Mutating a minibinder against a Clostridium perfringens VWA domain protein

The target was a VWA domain-containing protein from Clostridium perfringens, and the sequence used may be just one domain of it. Its binding site combined an exposed beta strand with a neighbouring helix rich in hydrophobic and aromatic side chains.

Target sequence: MDKRGKNEVPSISINLIIDKSGSMSAEGGGVSKLTLAKEAAMKALENLREVDEISVIAFDDTYDEVVPLQKVGDKEAIKELISGFQIRGGTSIYPALEQGYNMQMQSSAKIKHTIL

Starting minibinder, 94 residues: PSLREIARDFYDAFDRGDEDAMIRILRELSDGEVDVRIDPNGNVSIIYRHDGIIFHEQISRDAFEKLRREAPESEDAARAFLSLALGVRLPARR

Backbone model:
């Protein structure tokens, strides 16, 4: 294997955009949609390397930058931020998308992965 | 055609499950380096390659329906939808 093979994995910037509006209190099998979304976010975080970047936006009728764009370092701190946000009022998805795009444009990563 | 019409055509293609039409529509906007997949659950993946950067938008079925329900009623809103939701930068309209 030549030395270039060891450096083939490009860094990834993942932007998670999570709906926390009132409709996310709906249940499937006794578990809210928001709980399922948070579990999926935790799984995505566990698959990231320290060189990768993560940002998390939660939206209702506004949006919150739950996790500002940052390199994955202390996964436990990031998990705590994700677990802490709560359901609130209405739904306004487009401002959250715009902020997610702006965050991705700040990253130098060659793979920009946005999950809604 | 206006961006409002383009967005409507994109949603109509999604309703038909017509990935080739969705790709063609986005290629007209983004100069031809687009792939689209709809999985069996209705989730949409859009992959766009530009200047050596890979943009991968994964849009859950629920999120896609919310984008559709809030579909833009103006040219500027349609531009925002197509640019932001699909991970591509569209040229400004006159």
């Amino acid at each position: 294997m030549d030395k270039r093979g060891k450096n083939e994995v490009p860094s990834i910037s993942i932007n998670l955009i999570i709906d926390k509006s009132g409709s996310m209190s709906a249940e499937g099998g006794g578990v809210s949609k928001l709980t399922l979304a948070k579990e999926a976010a935790m799984k995505a975080l566990e698959n990231l390397r320290e060189v990768d970047e993560i940002s998390v936006i939660a939206f209702d009728d506004t949006y919150d930058e739950v996790v500002p764009l940052q390199k994955v370092g202390d996964k436990e701190a990031i998990k705590e931020l994700i677990s802490g946000f709560q359901i609130r009022g209405g739904t306004s998805i487009y401002p959250a998308l715009e902020q997610g795009y702006n965050m991705q444009m700040q990253s130098s990563a060659k793979i920009k992965h946005t999950i809604l | 055609p206006s961006l409002r019409e383009i967005a409507r055509d994109f949603y109509d293609a999604f309703d038909r499950g017509d990935e080739d039409a969705m790709i063609r529509i986005l290629r007209e906007l983004s100069d031809g380096e687009v792939d689209v997949r709809i999985d069996p659950n209705g989730n949409v993946s859009i992959i766009y390659r530009h200047d050596g950067i890979i943009f991968h938008e994964q849009i859950s079925r629920d999120a896609f329906e919310k984008l559709r329900r809030e579909a833009p009623e103006s040219e500027d809103a349609a531009r925002a939808f197509l640019s932001l939701a699909l991970g591509v930068r569209l040229p400004a309209r006159r």

All structures and binding effects described here were computed, and none was measured.

At the start, the binder's third strand paired with the target's backbone from Lys110 to Leu116, while its third and fourth helices met the target helix bearing Ile93, Tyr94, Leu97 and Tyr101. Each variant was made by mutating the current lead, the best binder so far, and was compared with it.

The first variant combined A71Y and R89M, both in binder loops. Ala71 had grazed the target's Tyr94, and Arg89 had rested against its Tyr101. Predicted affinity was far lower. The binder could not be placed with confidence, so there were no reliable new contacts to explain the loss.

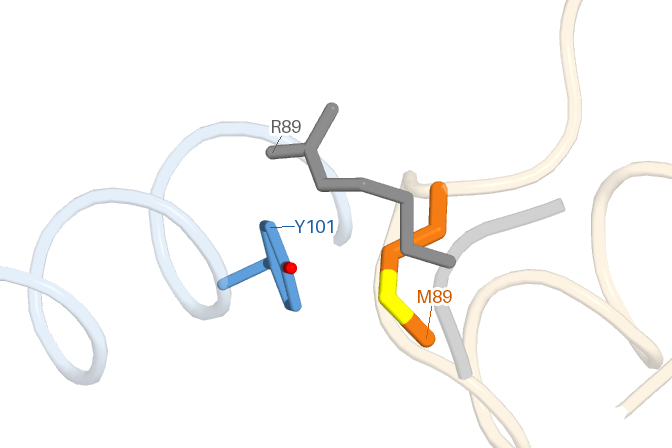
R89M is shown near Tyr101, with the old side chain in gray, the new one in orange and target residues in blue. Here and below, any dashes link polar atoms that lie close in one sampled model; only those that persist from model to model count as bonds in the text.

Next came I53Y in the pairing strand and A63W in the third helix. Ile53 had lain against the target's Lys110 and Lys112, and Ala63 against its Leu116. The modelled interface deteriorated. Both aromatic rings kept those partners and reached further, tyrosine to the target's Ala109 and tryptophan to its Phe59 and Ile93. One or both may have been too bulky to sit comfortably.

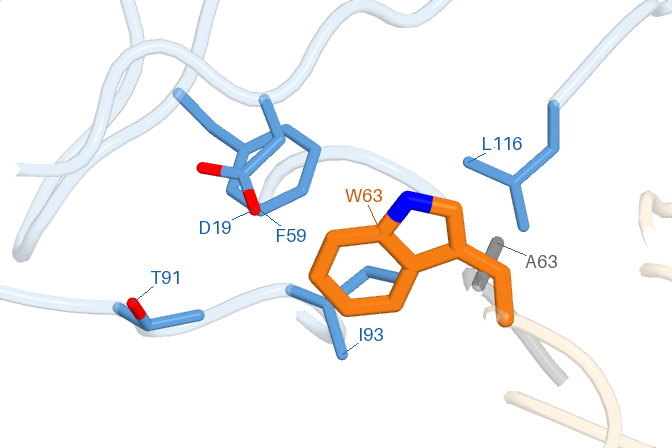
A63W is shown with the target's Phe59, Ile93 and Leu116.

A63N and L67I both altered the third helix, where Ala63 touched the target's Leu116 and Leu67 met its Ile93, Tyr94 and Leu97. Predicted affinity was higher, and this variant became the current lead. Asn63 now reached the target's Ile93 as well as Leu116, while Ile67 kept leucine's partners. A modest gain in size at 63 may have filled spare room, though the branching of isoleucine could also have helped.

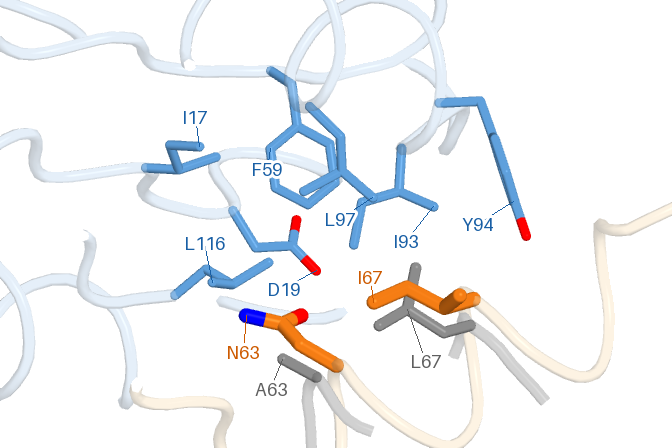
L67I and A63N are shown with the target's Ile93, Tyr94, Leu97 and Leu116.

Y48A, in the second strand, was paired with S83Q, in the fourth helix. Neither original residue had a stable contact with the target. The modelled interface improved, and both mutations were carried forward. Ala48 stayed out of contact, but Gln83 lay against the target's Tyr101, plausibly thanks to its longer reach. The binder's Glu70 also gained a hydrogen bond to the target's Ser92, while Ile67 lost touch with the target's Tyr94, so a wider adjustment may have contributed.

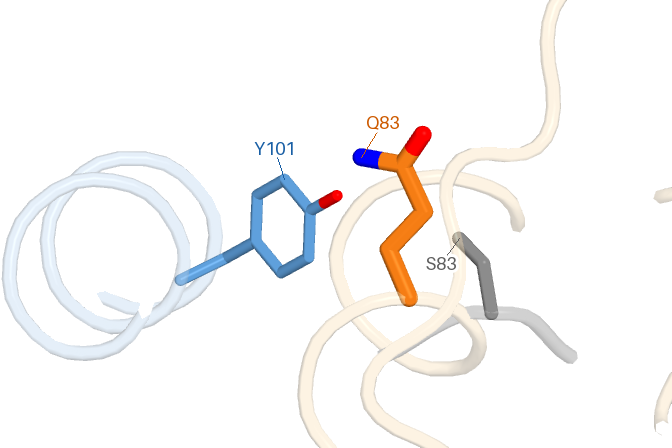
S83Q is shown beside the target's Tyr101.

I67L and E70D returned to the third helix. Ile67 had contacted the target's Ile93 and Leu97, and Glu70 had hydrogen-bonded to its Ser92 and the backbone of Ile93 and Tyr94. This pair had lower predicted affinity. Leu67 kept the same partners, but Asp70 only brushed the target's Ile93. An acid is well suited to the free backbone NH groups at the start of a helix, and aspartate was probably too short to reach them.

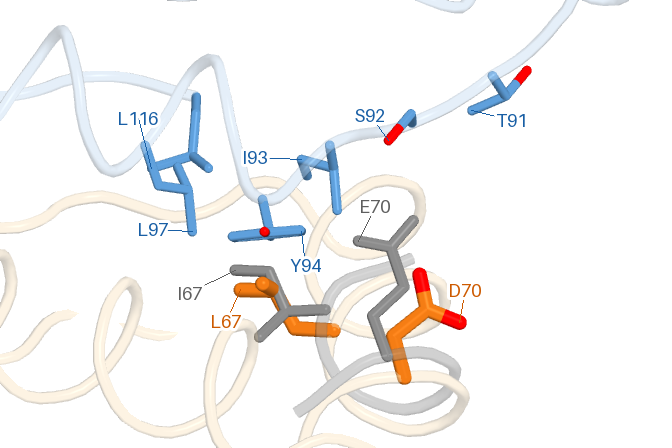
I67L and E70D are shown with the target's Ser92, Ile93, Tyr94 and Leu97.

F81V replaced a fourth-helix phenylalanine that had only slight contact with the target's Leu97. The modelled interface deteriorated sharply. Valine touched that leucine just as lightly, but the binder's Lys66 came away from the target's Phe59, Thr91 and Ile93. The large ring may have been supporting the binder's own core and holding its helices in position.

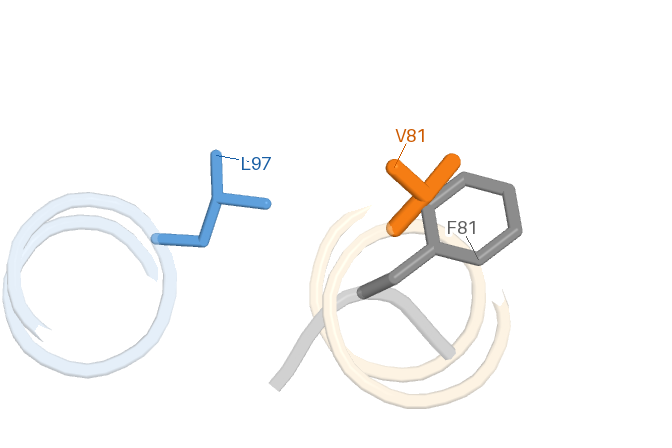
F81V is shown near the target's Leu97.

N63A was then combined with the loop mutation G87A. Asn63 had touched the target's Ile93 and Leu116, and Gly87 had skimmed its Tyr101 and Met105. Predicted affinity fell. Ala63 retained only the target's Leu116, and Ala87 only a faint contact with its Tyr101. A new salt bridge from the binder's Arg79 to the target's Glu98 did not make up the difference. Lost packing at 63 or a stiffer loop could have been responsible.

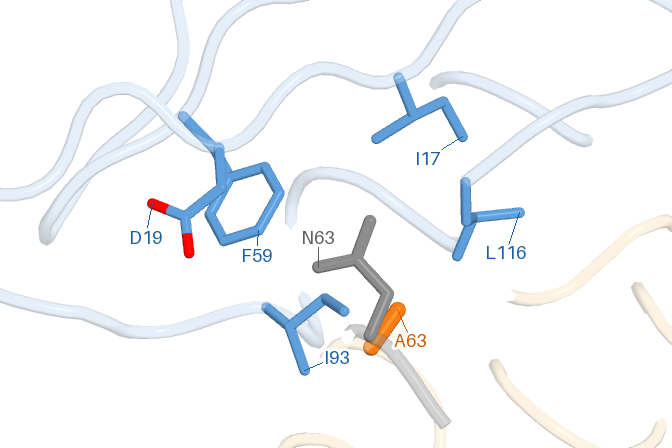
N63A is shown with the target's Ile93 and Leu116.

Q58H and D62W changed the pairing strand and third helix. Gln58 had hydrogen-bonded to the target's His113 and leaned on its Ile115, while Asp62 had formed a salt bridge with its Lys33. Predicted affinity was essentially unchanged, and the current lead stayed. Those side-chain contacts vanished, but His58 kept the backbone hydrogen bonds to the target's Thr114 and Leu116. The strand pairing apparently mattered more than these side chains.

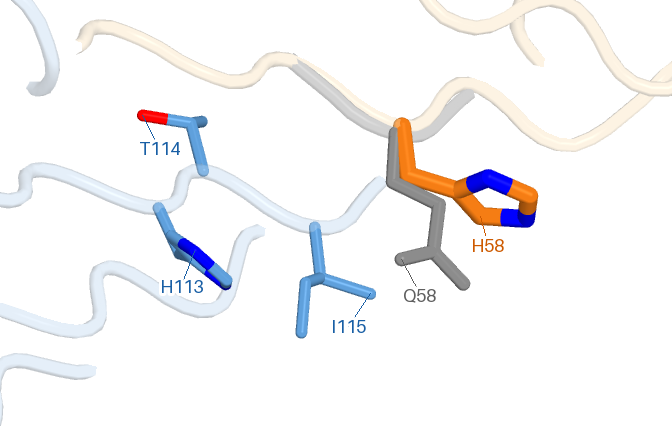
Q58H is shown with the target's His113, Thr114 and Ile115.

L84F altered the fourth helix, where leucine nestled among the target's Leu97, Tyr101 and Thr114. The result was a poorer modelled interface. Phe84 traded the target's Tyr101 for its Leu116, and the binder's Ser60 lost a hydrogen bond to the backbone of that leucine. The rigid ring probably fitted poorly between helix and strand, displacing its neighbours.

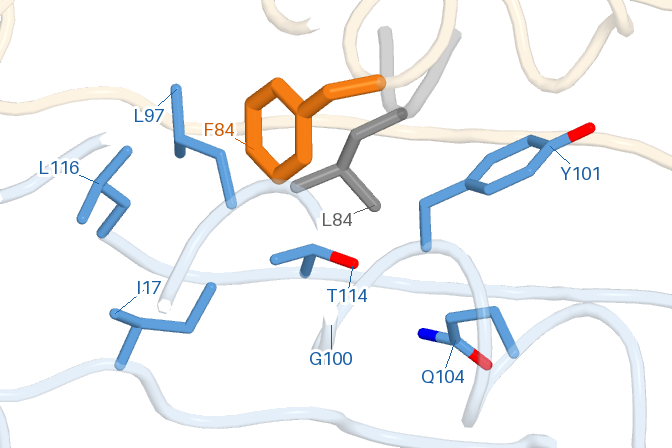
L84F is shown with the target's Leu97, Tyr101, Thr114 and Leu116.

D76R reversed a charge in the fourth helix, where Asp76 had made only glancing contact with the target's Tyr94. Predicted affinity rose, making this the current lead. Arg76 lay along the target's Tyr94 and Glu98 and formed a salt bridge with the latter. Its length and positive charge likely suited a spot where an aromatic ring adjoined an acid.

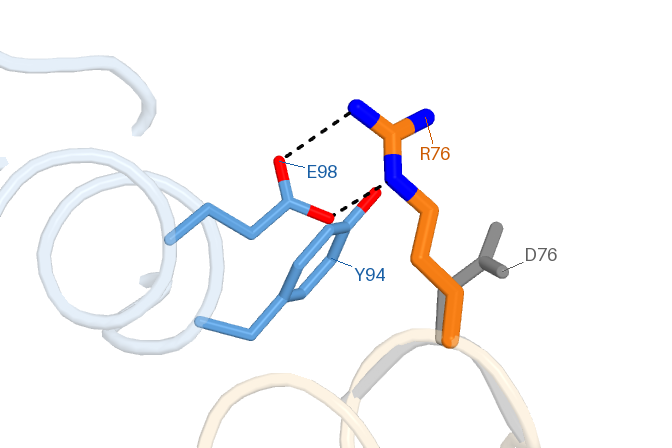
D76R is shown with the target's Tyr94 and Glu98.

The next variant carried K66R in the third helix and A77V in the fourth. Lys66 had formed a salt bridge with the target's Asp19 and touched its Phe59, Thr91 and Ile93, while Ala77 had met its Tyr94. Predicted affinity was much lower. Both replacements kept these contacts, yet the binder's Glu70 lost its hydrogen bonds to the target's Ser92 and Ile93. Extra bulk at either position may have pushed the glutamate out of place.

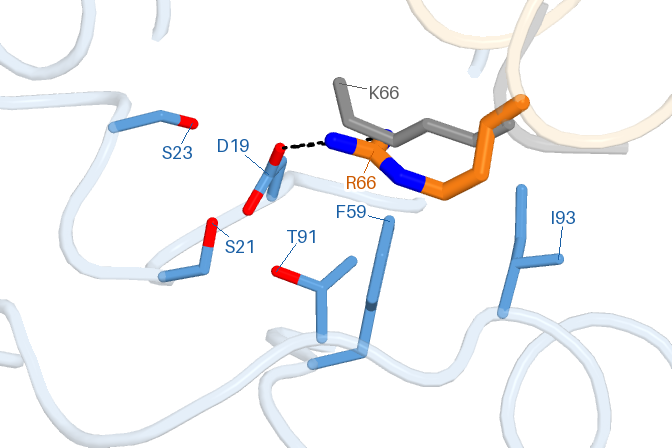
K66R is shown with the target's Asp19, Phe59, Thr91 and Ile93.

I59M changed a residue of the pairing strand that rested on the target's Leu116. The modelled interface was about as good as before, and the mutation was not kept. Methionine made the same contact, suggesting that either hydrophobic shape would serve.

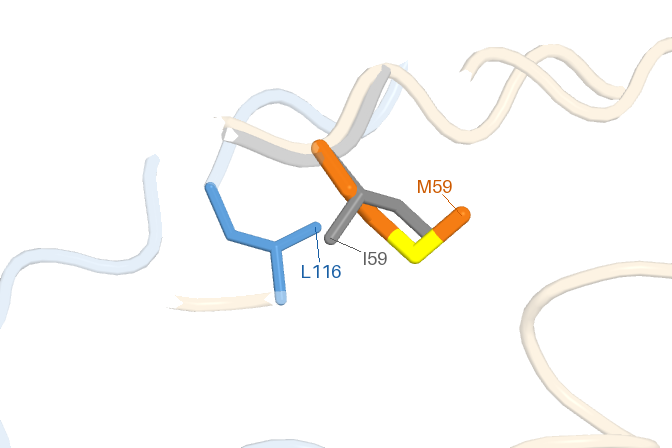
I59M is shown beside the target's Leu116.

N63A and Q83S restored two starting residues. Asn63 had contacted the target's Ile93 and Leu116, and Gln83 its Tyr101. A large drop in predicted affinity followed. Ala63 again lost the target's Ile93, although Ser83 still touched its Tyr101, and the binder's Glu70 let go of the target's Ser92. The longer side chains may have helped seat the helices, but their separate shares were unresolved.

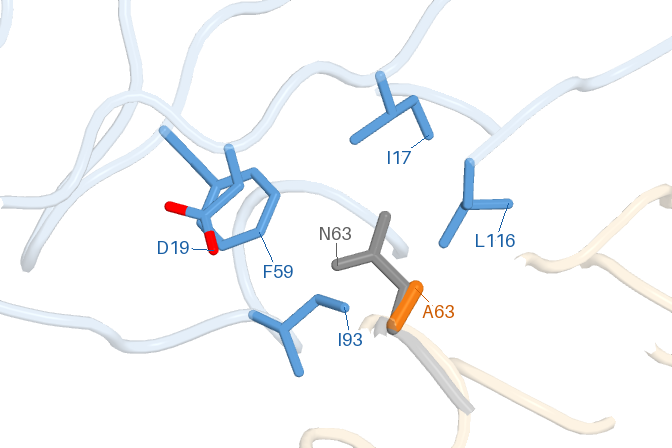
N63A is shown amid the target's Phe59, Ile93 and Leu116.

F81W enlarged the ring that only grazed the target's Leu97. Predicted affinity hardly moved, so the current lead was retained. Trp81 made fuller contact with that leucine, and the binder's Leu84 reached the target's Gly100. Taken with the valine result, this suggested that position 81 needed bulk, with little to gain beyond phenylalanine.

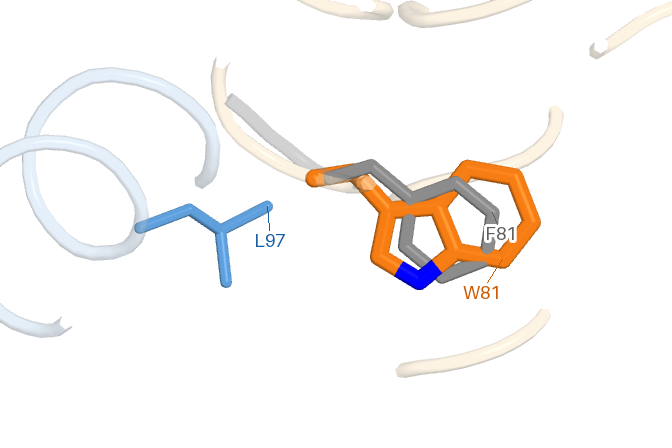
F81W is shown near the target's Leu97.

D62Q and L84Y were tried together. Asp62 had paired with the target's Lys33, and Leu84 had sat against its Leu97, Tyr101 and Thr114. The modelled interface deteriorated greatly. Gln62 scarcely reached the lysine, and Tyr84 swapped the target's Tyr101 for Leu116, as phenylalanine had. The binder's His56 and Glu70 also lost hydrogen bonds. Since losing the salt bridge had been tolerated earlier, the ring at 84 was the likelier cause.

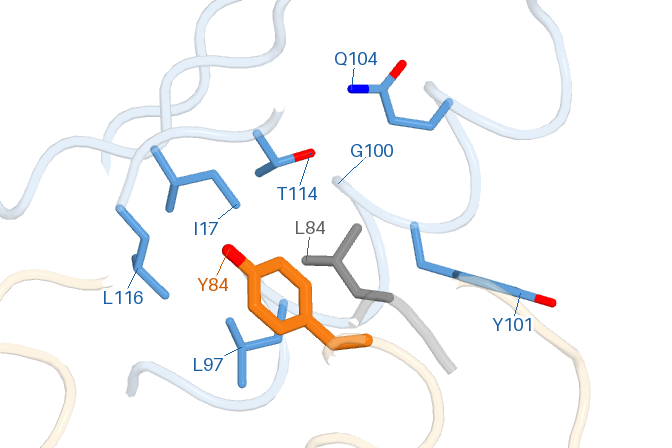
L84Y is shown with the target's Leu97, Tyr101, Thr114 and Leu116.

I53M and Q58Y both lay in the pairing strand, where Ile53 touched the target's Lys110 and Lys112, and Gln58 its His113 and Ile115. There was no clear change in predicted affinity, and neither was adopted. Met53 kept only the target's Lys110, and Tyr58 only its backbone hydrogen bonds. Again the strand seemed to depend chiefly on its backbone.

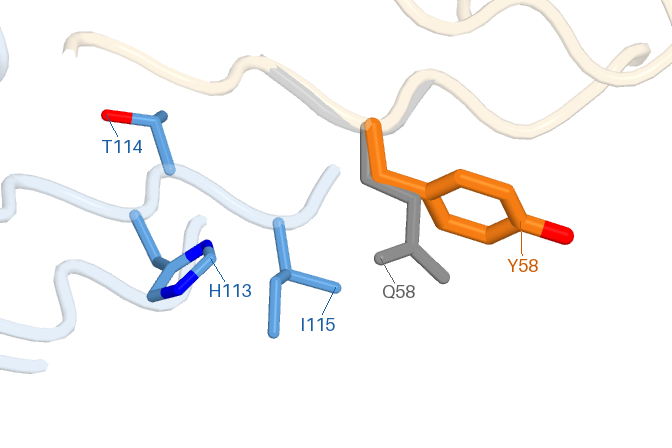
Q58Y is shown with the target's His113, Thr114 and Ile115.

I67Y was combined with E70D. Ile67 had rested on the target's Ile93 and Leu97, and Glu70 had hydrogen-bonded to its Ser92, Ile93 and Tyr94. Predicted affinity fell steeply. Tyr67 kept isoleucine's partners, but Asp70 again lost the hydrogen bonds. The drop exceeded that of I67L with E70D, hinting that tyrosine crowded the patch, although the current lead had changed in between.

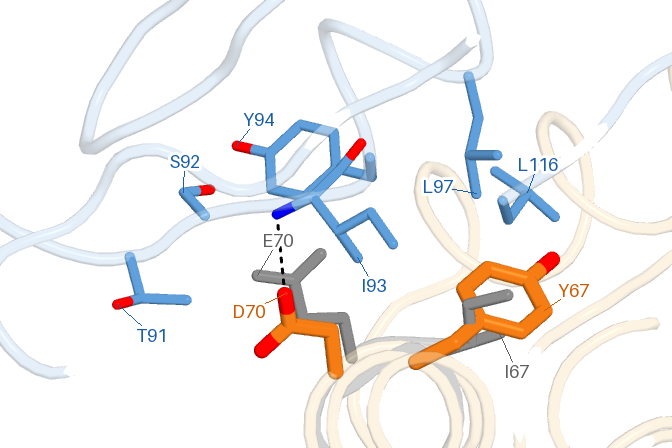
E70D and I67Y are shown with the target's Ser92, Ile93, Tyr94 and Leu97.

K66L and Q83T replaced the lysine paired with the target's Asp19 and the glutamine lying against its Tyr101. The modelled interface was far poorer. Leu66 still touched the target's Phe59, Thr91 and Ile93 but could form no salt bridge, while Thr83 kept the tyrosine contact. The binder's Glu70 also lost its bond to the backbone of the target's Ile93. An unpartnered target acid, or the shorter side chain at 83, could explain the loss.

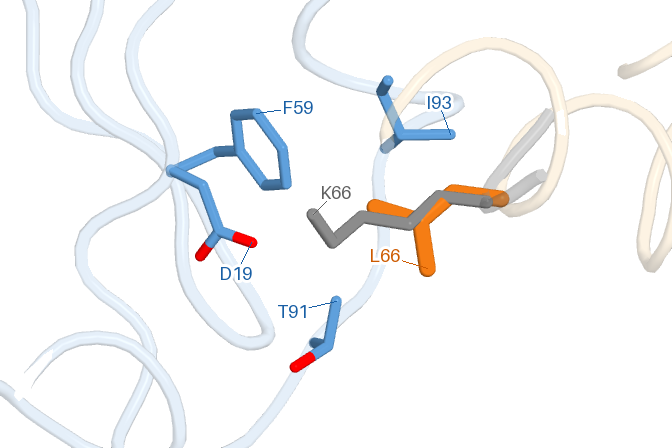
K66L is shown with the target's Asp19, Phe59, Thr91 and Ile93.

Q58L and K66I made two polar positions hydrophobic. Gln58 had hydrogen-bonded to the target's His113, and Lys66 had paired with its Asp19. Predicted affinity was lower. Leu58 kept only the backbone pairing, and Ile66 lost both the salt bridge and the target's Phe59. Because other replacements at 58 had been tolerated, removal of the lysine probably mattered more.

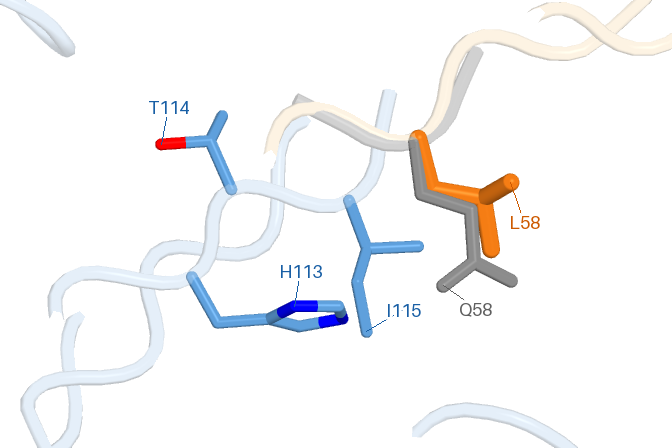
Q58L is shown with the target's His113, Thr114 and Ile115.

The best design overall carried Y48A, A63N, L67I, D76R and S83Q. Its predicted affinity was far higher than that of the starting binder, and its interface was modelled with confidence.

Final sequence: PSLREIARDFYDAFDRGDEDAMIRILRELSDGEVDVRIDPNGNVSIIARHDGIIFHEQISRDNFEKIRREAPESERAARAFLQLALGVRLPARR

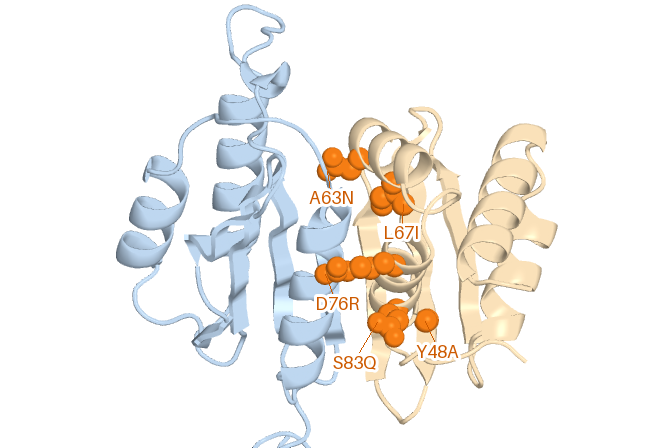
The whole final complex is shown with the target in pale blue, the binder in pale orange and side chains that differ from the start as orange spheres.

The predictions favored a binder that paired its backbone with the target's Lys110 to Leu116, through binder positions 54, 56, 58 and 60, while leaving some freedom in the side chains at 53, 58, 59 and 62. The helices were more demanding. The strongest evidence, from single mutations, favored arginine at 76 facing the target's Tyr94 and Glu98, leucine at 84 between its helix and strand, and a large aromatic residue at 81, probably for internal support.

Paired mutations pointed less firmly to lysine at 66 for the target's Asp19, glutamate at 70 for the start of its helix, mid-sized asparagine and isoleucine at 63 and 67 beside its Ile93, and glutamine at 83 against its Tyr101. The predictions argued against rings at 84 and possibly at 63 and 67, a small residue at 81, a shortened acid at 70, and replacing the lysine at 66, even where the new side chain kept or added contacts.